The target is the uncharacterized protein YgaC from Escherichia coli O6:H1.

Target sequence: MYLRPDEVARVLEKVGFTVDVVTQKAYGYRRGENYVYVNREARMGRTALVIHPTLKERSSTLAEPASDIKTCDHYQQFPLYLAGERHEHYGIPHGFSSRVALERYLNGLFGEAS

Starting minibinder sequence: SRLFEMLAREVRGVMSREEFRKLIRHFVGNYKALKELDPGFTEEQFKKVIVEVLKRRGYSRLLSGEYRGIVDKIMELALRVVRELEQ

Predicted structure:
Amino acid sequence: MYLRPDEVARVLEKVGFTVDVVTQKAYGYRRGENYVYVNREARMGRTALVIHPTLKERSSTLAEPASDIKTCDHYQQFPLYLAGERHEHYGIPHGFSSRVALERYLNGLFGEAS
Amino acid sequence: SRLFEMLAREVRGVMSREEFRKLIRHFVGNYKALKELDPGFTEEQFKKVIVEVLKRRGYSRLLSGEYRGIVDKIMELALRVVRELEQ
């Protein structure tokens, strides 16, 4: 149904992202000034791509997010929120059901690779 | 900016200029995201975020007396960049 985390990683690589970090919970991918996470905890892929929260409005014109936020202490390139007992980084999660759909989304959000 | 270059030089013993540039970019994005998420988010809360990020990234030397006032200056720089981008 959804692309799995490793499949999302392959598409990111195809469109010019390179791996920056690998942890048990996340792959961090960078292309120039753009950064995304692959959520390795997304077994079935519904939340496998996590984008920076400042991109939320633009992203919503291209695809509907899986939920409002996804928190993970491993998303260190993303915003940190310290409120009450919440001390985690966060982003906006997405799932895609085909490589073509994901490629179109990435090109729409970040522009085509140069 | 002149403030950026001054601070980048001041923290050179802890991080490179490029690492510092990326750190400032991160704090700018961090602030913008948090203001959207929590309209009551304050500069004092942002300072706490800066301190915690420095700890998590291994830059806790910047919290020592050796770098007195550096956190406030970093916050000032980040907020200045935020305001410039809103123009």

All structures and binding outcomes here are computed, and none was measured.

## Variant 1

The binder edits are Arg21 to Asn, Lys48 to Val and Arg56 to Lys. In the starting parent, Arg21 pairs with target Glu33, and Arg56 contacts target Leu80, His87 and His89. Is this variant at least as good as the parent?

Prediction: No, it falls far short. Lys56 gains a salt bridge to target Asp73 but loses Leu80 and His89, and Asn21 has no stable partner. These losses may outweigh the gain.

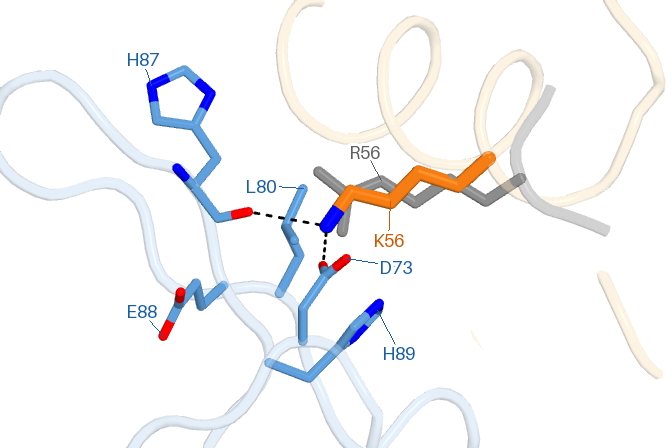
Arg56 to Lys near target Asp73, Leu80 and His89, with the old side chain gray, the new orange and target residues blue. Throughout, dashed lines are the polar contacts of just the one model drawn; some don't hold up in repeat predictions, and the text doesn't count them.

## Variant 2

The edits are Arg21 to Lys, Asn30 to Lys, Val49 to Ala and Arg57 to Leu. The old residues contact target Glu33, Pro79, Leu82 and Gln76, respectively. Are the edits expected to strengthen binding?

Prediction: No, they probably weaken it greatly. The binder cannot be placed reliably, so no contacts explain the result.

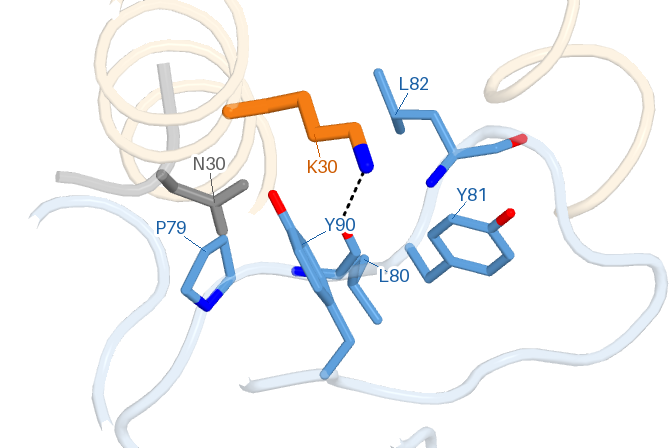
Asn30 to Lys with target Pro79, Leu80 and Tyr81.

## Variant 3

This variant changes Asn30 to Phe, Ala33 to Thr and Arg56 to Ile. Asn30 and Ala33 rest against target Pro79, and Arg56 against target Leu80. Would swapping the parent for it improve our hit?

Prediction: No, it is a large setback, with no dependable bound arrangement. Larger side chains may crowd Pro79, though no edit is tested alone.

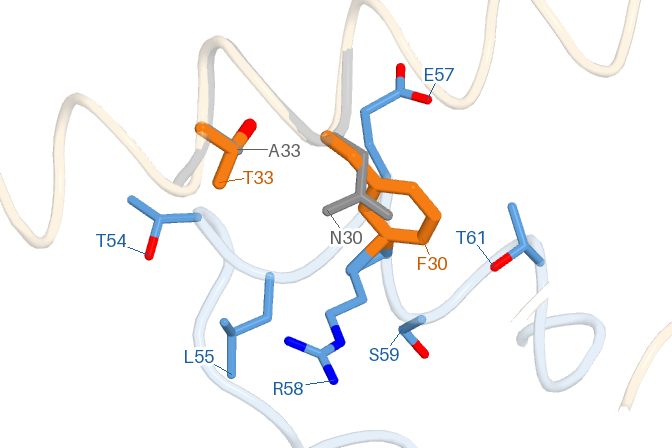
Asn30 to Phe and Ala33 to Thr near target Thr54 and Glu57, with the parent overlaid on the new pose.

## Variant 4

The edits are His26 to Ile, Ala33 to Phe, Leu37 to Lys and Val49 to Ile. The old residues touch target Gln77, Pro53, Tyr81 and Leu82, respectively. Is the change neutral for predicted binding?

Prediction: No, it is highly detrimental. The binder sits differently, with Phe33 against target Thr23, His74 and Gln76, and Lys37 paired with target Asp73. Added bulk and charge may not fit the original, largely nonpolar patch.

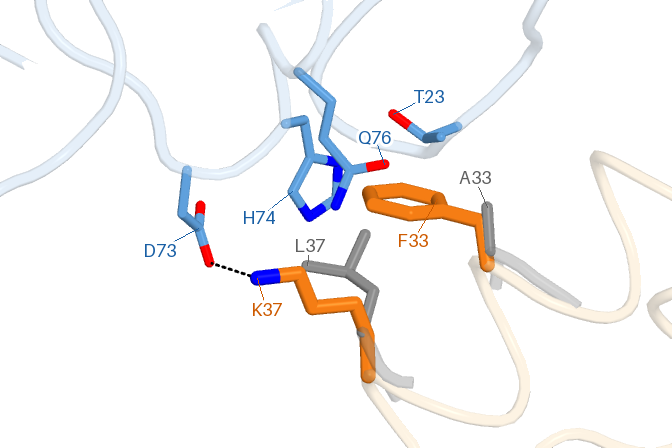
Ala33 to Phe and Leu37 to Lys near target Asp73 and His74, with the parent overlaid on the new pose.

## Variant 5

The edits are Lys22 to Arg, Val28 to Ala, Gly29 to Leu and Glu86 to Gln. Lys22 lies near target Arg30, and Gly29 grazes target His52, Thr54 and Pro79. I need a binder at least as good as the parent. Does this variant clear that bar?

Prediction: Yes, and surpasses it, becoming the parent. Leu29 nestles against His52 and Thr54, plausibly filling space that glycine leaves empty while steadying helix 2. Arg22 leans on Arg30 despite their like charges. Binder positions 28 and 86 stay out of steady contact.

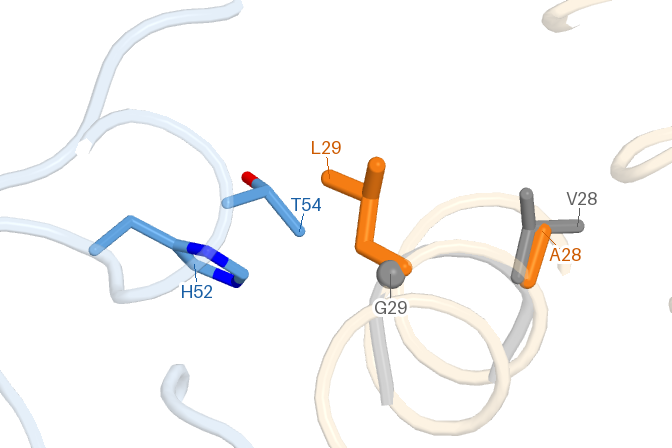
Gly29 to Leu and Val28 to Ala with target His52 and Thr54.

## Variant 6

Helix 2 changes Arg21 to Tyr, His26 to Asn and Leu34 to Ile. Arg21 pairs with target Glu33, His26 touches target Gln77 and Phe78, and Leu34 meets target Leu80, Tyr81 and Tyr90. Is binding expected to strengthen?

Prediction: Yes, likely, and this becomes the parent. Tyr21 hydrogen-bonds to Glu33, Asn26 keeps a bond to the Gln77 backbone, and Ile34 sits against target Pro79 and Tyr81. Binder Asn30 trades its bond to target Leu80 for bonds to target His52 and Gln77. The helix may fit better, but no single edit earns the credit.

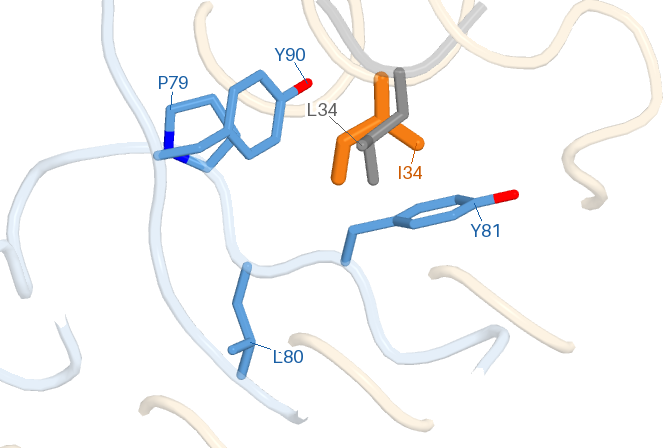
Leu34 to Ile among target Pro79, Leu80, Tyr81 and Tyr90.

## Variant 7

The edits are Tyr21 to Arg, Arg22 to Lys, Asn26 to Phe and Ile34 to Gln. The old residues contact target Glu33, Arg30, Gln77 and Pro79, respectively. Would adopting this variant improve our hit?

Prediction: No, it is a major setback. Gln34 bonds to the backbone of target Leu82 but leaves Pro79, Phe26 cannot hydrogen-bond to Gln77, and binder positions 21 and 22 largely disengage. Several losses probably add up.

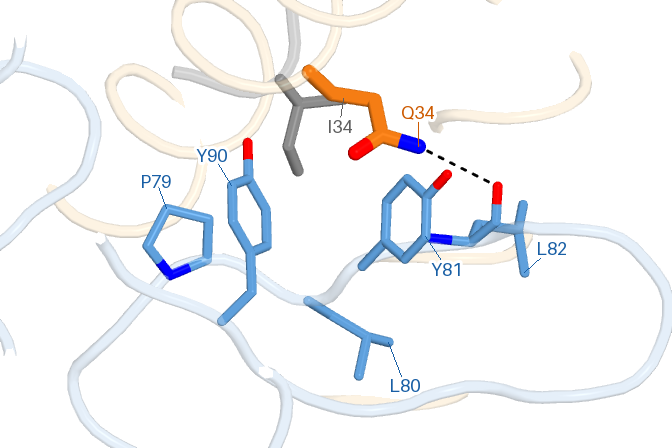
Ile34 to Gln near target Pro79, Tyr81 and Leu82.

## Variant 8

This variant changes Ile34 to Ala and Ser60 to Ala. Ile34 rests on target Pro79 and Tyr81, while Ser60 has no lasting target contact. Is this neutral for modelled binding?

Prediction: No, it is detrimental. Ala34 only brushes target Tyr90, and Ala60 remains unengaged. A methyl group is probably too small to cover the target's rings.

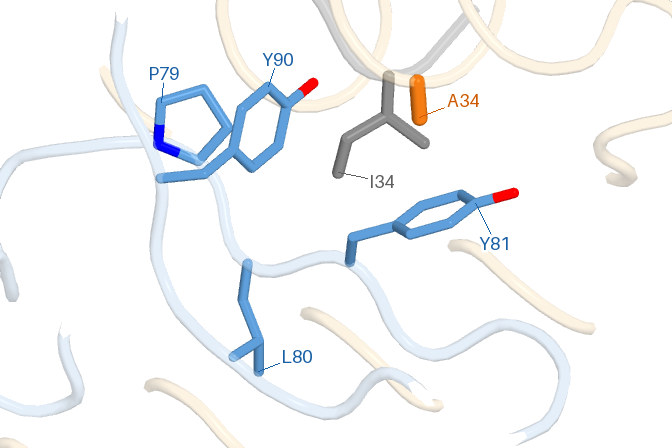
Ile34 to Ala near target Pro79, Tyr81 and Tyr90.

## Variant 9

The edits are Lys32 to Gly and Glu52 to Trp. Lys32 skims target Thr54, and Glu52 lies against target Leu80. Does this variant at least match the parent?

Prediction: No, it falls far short. Without a trustworthy pose, the cause is uncertain. Glycine may loosen helix 2, or tryptophan may be too bulky beside Leu80.

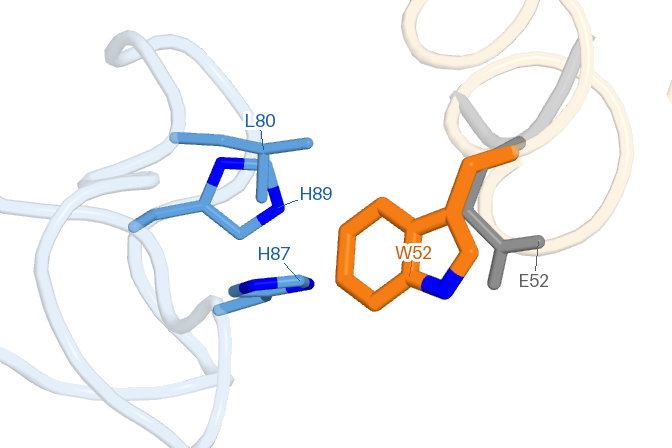
Glu52 to Trp with target Leu80, His87 and His89.

## Variant 10

The edits are Asn30 to Ser, Glu36 to Leu and Arg57 to Gln. Asn30 bonds to target His52 and Gln77, Glu36 grazes target Pro53 and Thr54, and Arg57 bonds to the backbone of target Gln76. Should we expect stronger binding?

Prediction: No, it is probably much weaker. No reliable complex emerges to show why, though losing arginine's reach to Gln76 may contribute.

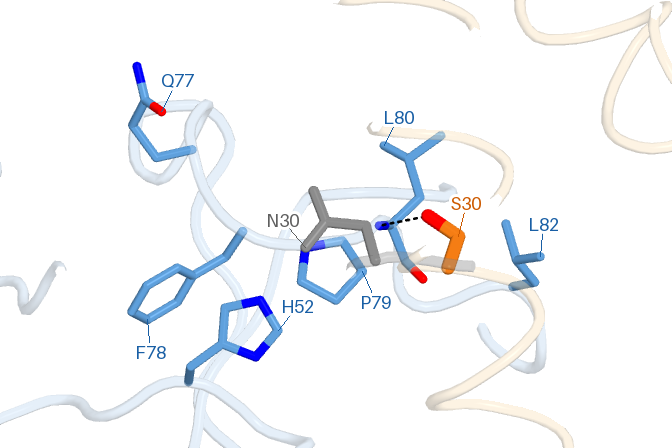
Asn30 to Ser with target His52, Gln77 and Pro79.

## Variant 11

Here Asn30 to Ser accompanies Val51 to Ala. Asn30 contacts target His52 and Gln77 through Pro79, while Val51, in helix 3, has no steady target partner. Would this swap improve our hit?

Prediction: No, it is a large setback. The binder shifts, Ser30 moves to target Leu80 and Leu82, and binder Arg25 loses its salt bridge to target Glu33. Val51 may support the fold, but the edits cannot be separated.

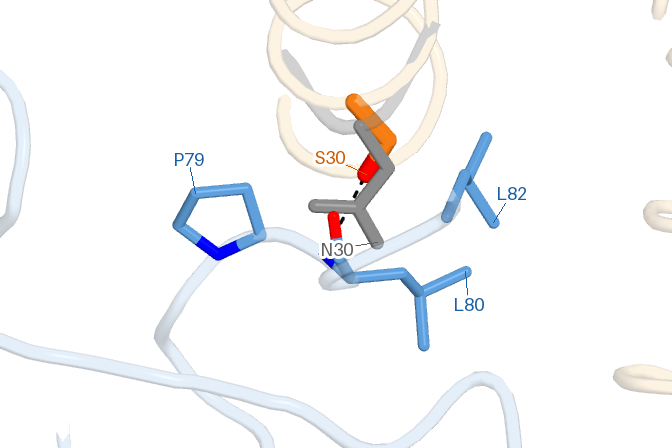
Asn30 to Ser near target Leu80 and Leu82, with the parent overlaid on the new pose.

## Variant 12

The edits are Ile34 to Leu and Arg56 to Gln. Ile34 touches target Pro79 and Tyr81, and Arg56 contacts target Leu80, His87 and His89. Is the change neutral for predicted binding?

Prediction: Yes, roughly neutral, and the parent stays. Leu34 keeps isoleucine's partners and adds target Tyr90. Gln56 retains the His89 bond and meets target Gln76, but helix 3 loses packing against Leu80. Gains and losses may cancel.

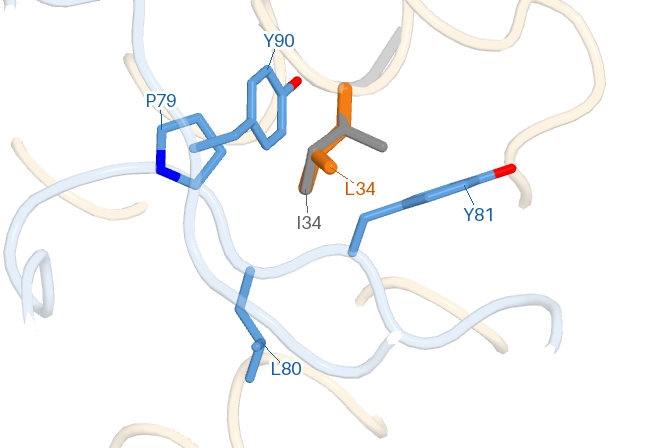
Ile34 to Leu near target Pro79, Tyr81 and Tyr90.

## Variant 13

The edits are Asn26 to Phe, Leu29 to Glu, Glu76 to Arg and Val81 to Ile. Asn26 bonds to target Gln77, Leu29 covers target His52 and Thr54, and the others lie outside the interface. Is this variant at least as good as the parent?

Prediction: No, it falls far short. Phe26 lies along target Gln77 through Pro79 without the hydrogen bond, and Glu29 makes only faint contact. Losing that bond and leucine's nonpolar bulk may both matter.

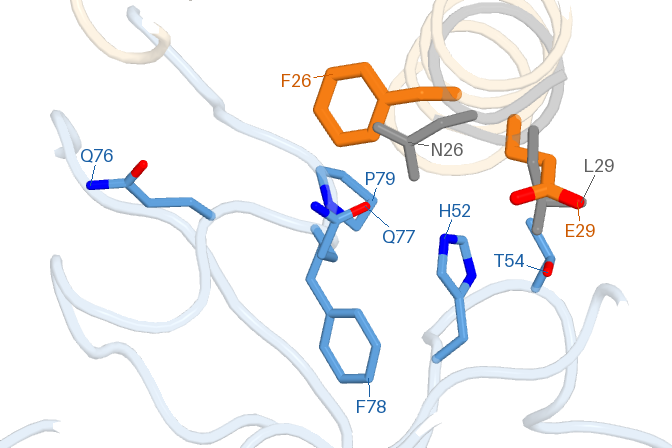
Asn26 to Phe and Leu29 to Glu near target His52, Thr54 and Gln77.

## Variant 14

This variant changes Asn26 to His and Asn30 to Ser. Both asparagines bond to the backbone of target Gln77, and Asn30 also contacts target His52, Phe78 and Pro79. Are the edits predicted to strengthen binding?

Prediction: Yes, slightly, and both are kept. His26 preserves the Gln77 bond and adds Phe78, while Ser30 touches only Pro79. Histidine may cover surface that serine vacates, which could explain why Ser30 fares better here than alongside Asn26.

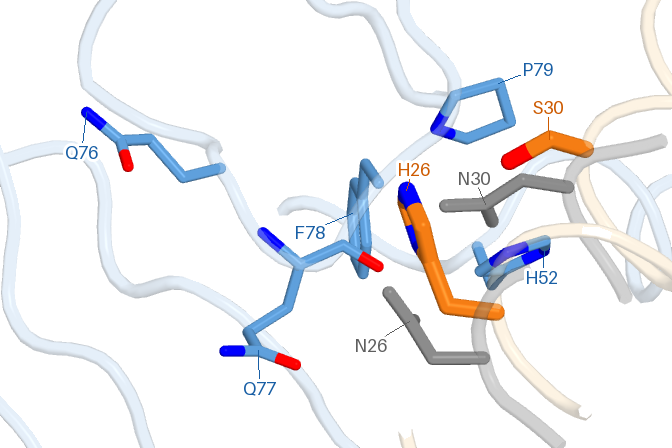
Asn30 to Ser and Asn26 to His near target Gln77, Phe78 and Pro79.

## What the predictions favor

Variant 14 is the best overall and is predicted to be far better than the start. It carries Tyr21, Arg22, Ala28, Leu29, Ser30, Ile34 and Gln86, with the original His26 restored.

Final sequence: SRLFEMLAREVRGVMSREEFYRLIRHFALSYKAIKELDPGFTEEQFKKVIVEVLKRRGYSRLLSGEYRGIVDKIMELALRVVRELQQ

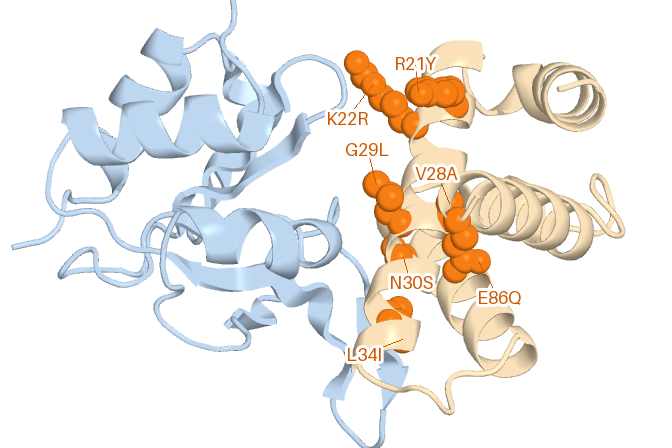
The final complex, with the target pale blue, the binder pale orange and side chains that differ from the start as orange spheres.

The predictions favor an interface carried mainly by binder helix 2. Its early turns suit hydrogen-bonding side chains: Tyr21 and Arg25 for target Glu33, and His or Asn at 26 for the backbone of target Gln77. Its later turns suit nonpolar ones: Leu29 against target Thr54, Ile or Leu at 34 against target Pro79 and Tyr81, and Leu37 against target Tyr81 and Tyr90. Between them sit compact residues, Ala33 and either Asn30 or, with His26, Ser30. Helix 3 covers target Leu80 and Leu82 with Val49, Glu52 and Val53, while the long Arg56 and Arg57 reach the target backbone.

The predictions disfavor variants with bulk at binder positions 30, 33 or 52, charge at 29 or 37, Phe at 26, Ala or Gln at 34, or loss of Arg57. These edits all come in combinations, so each warning is an inference.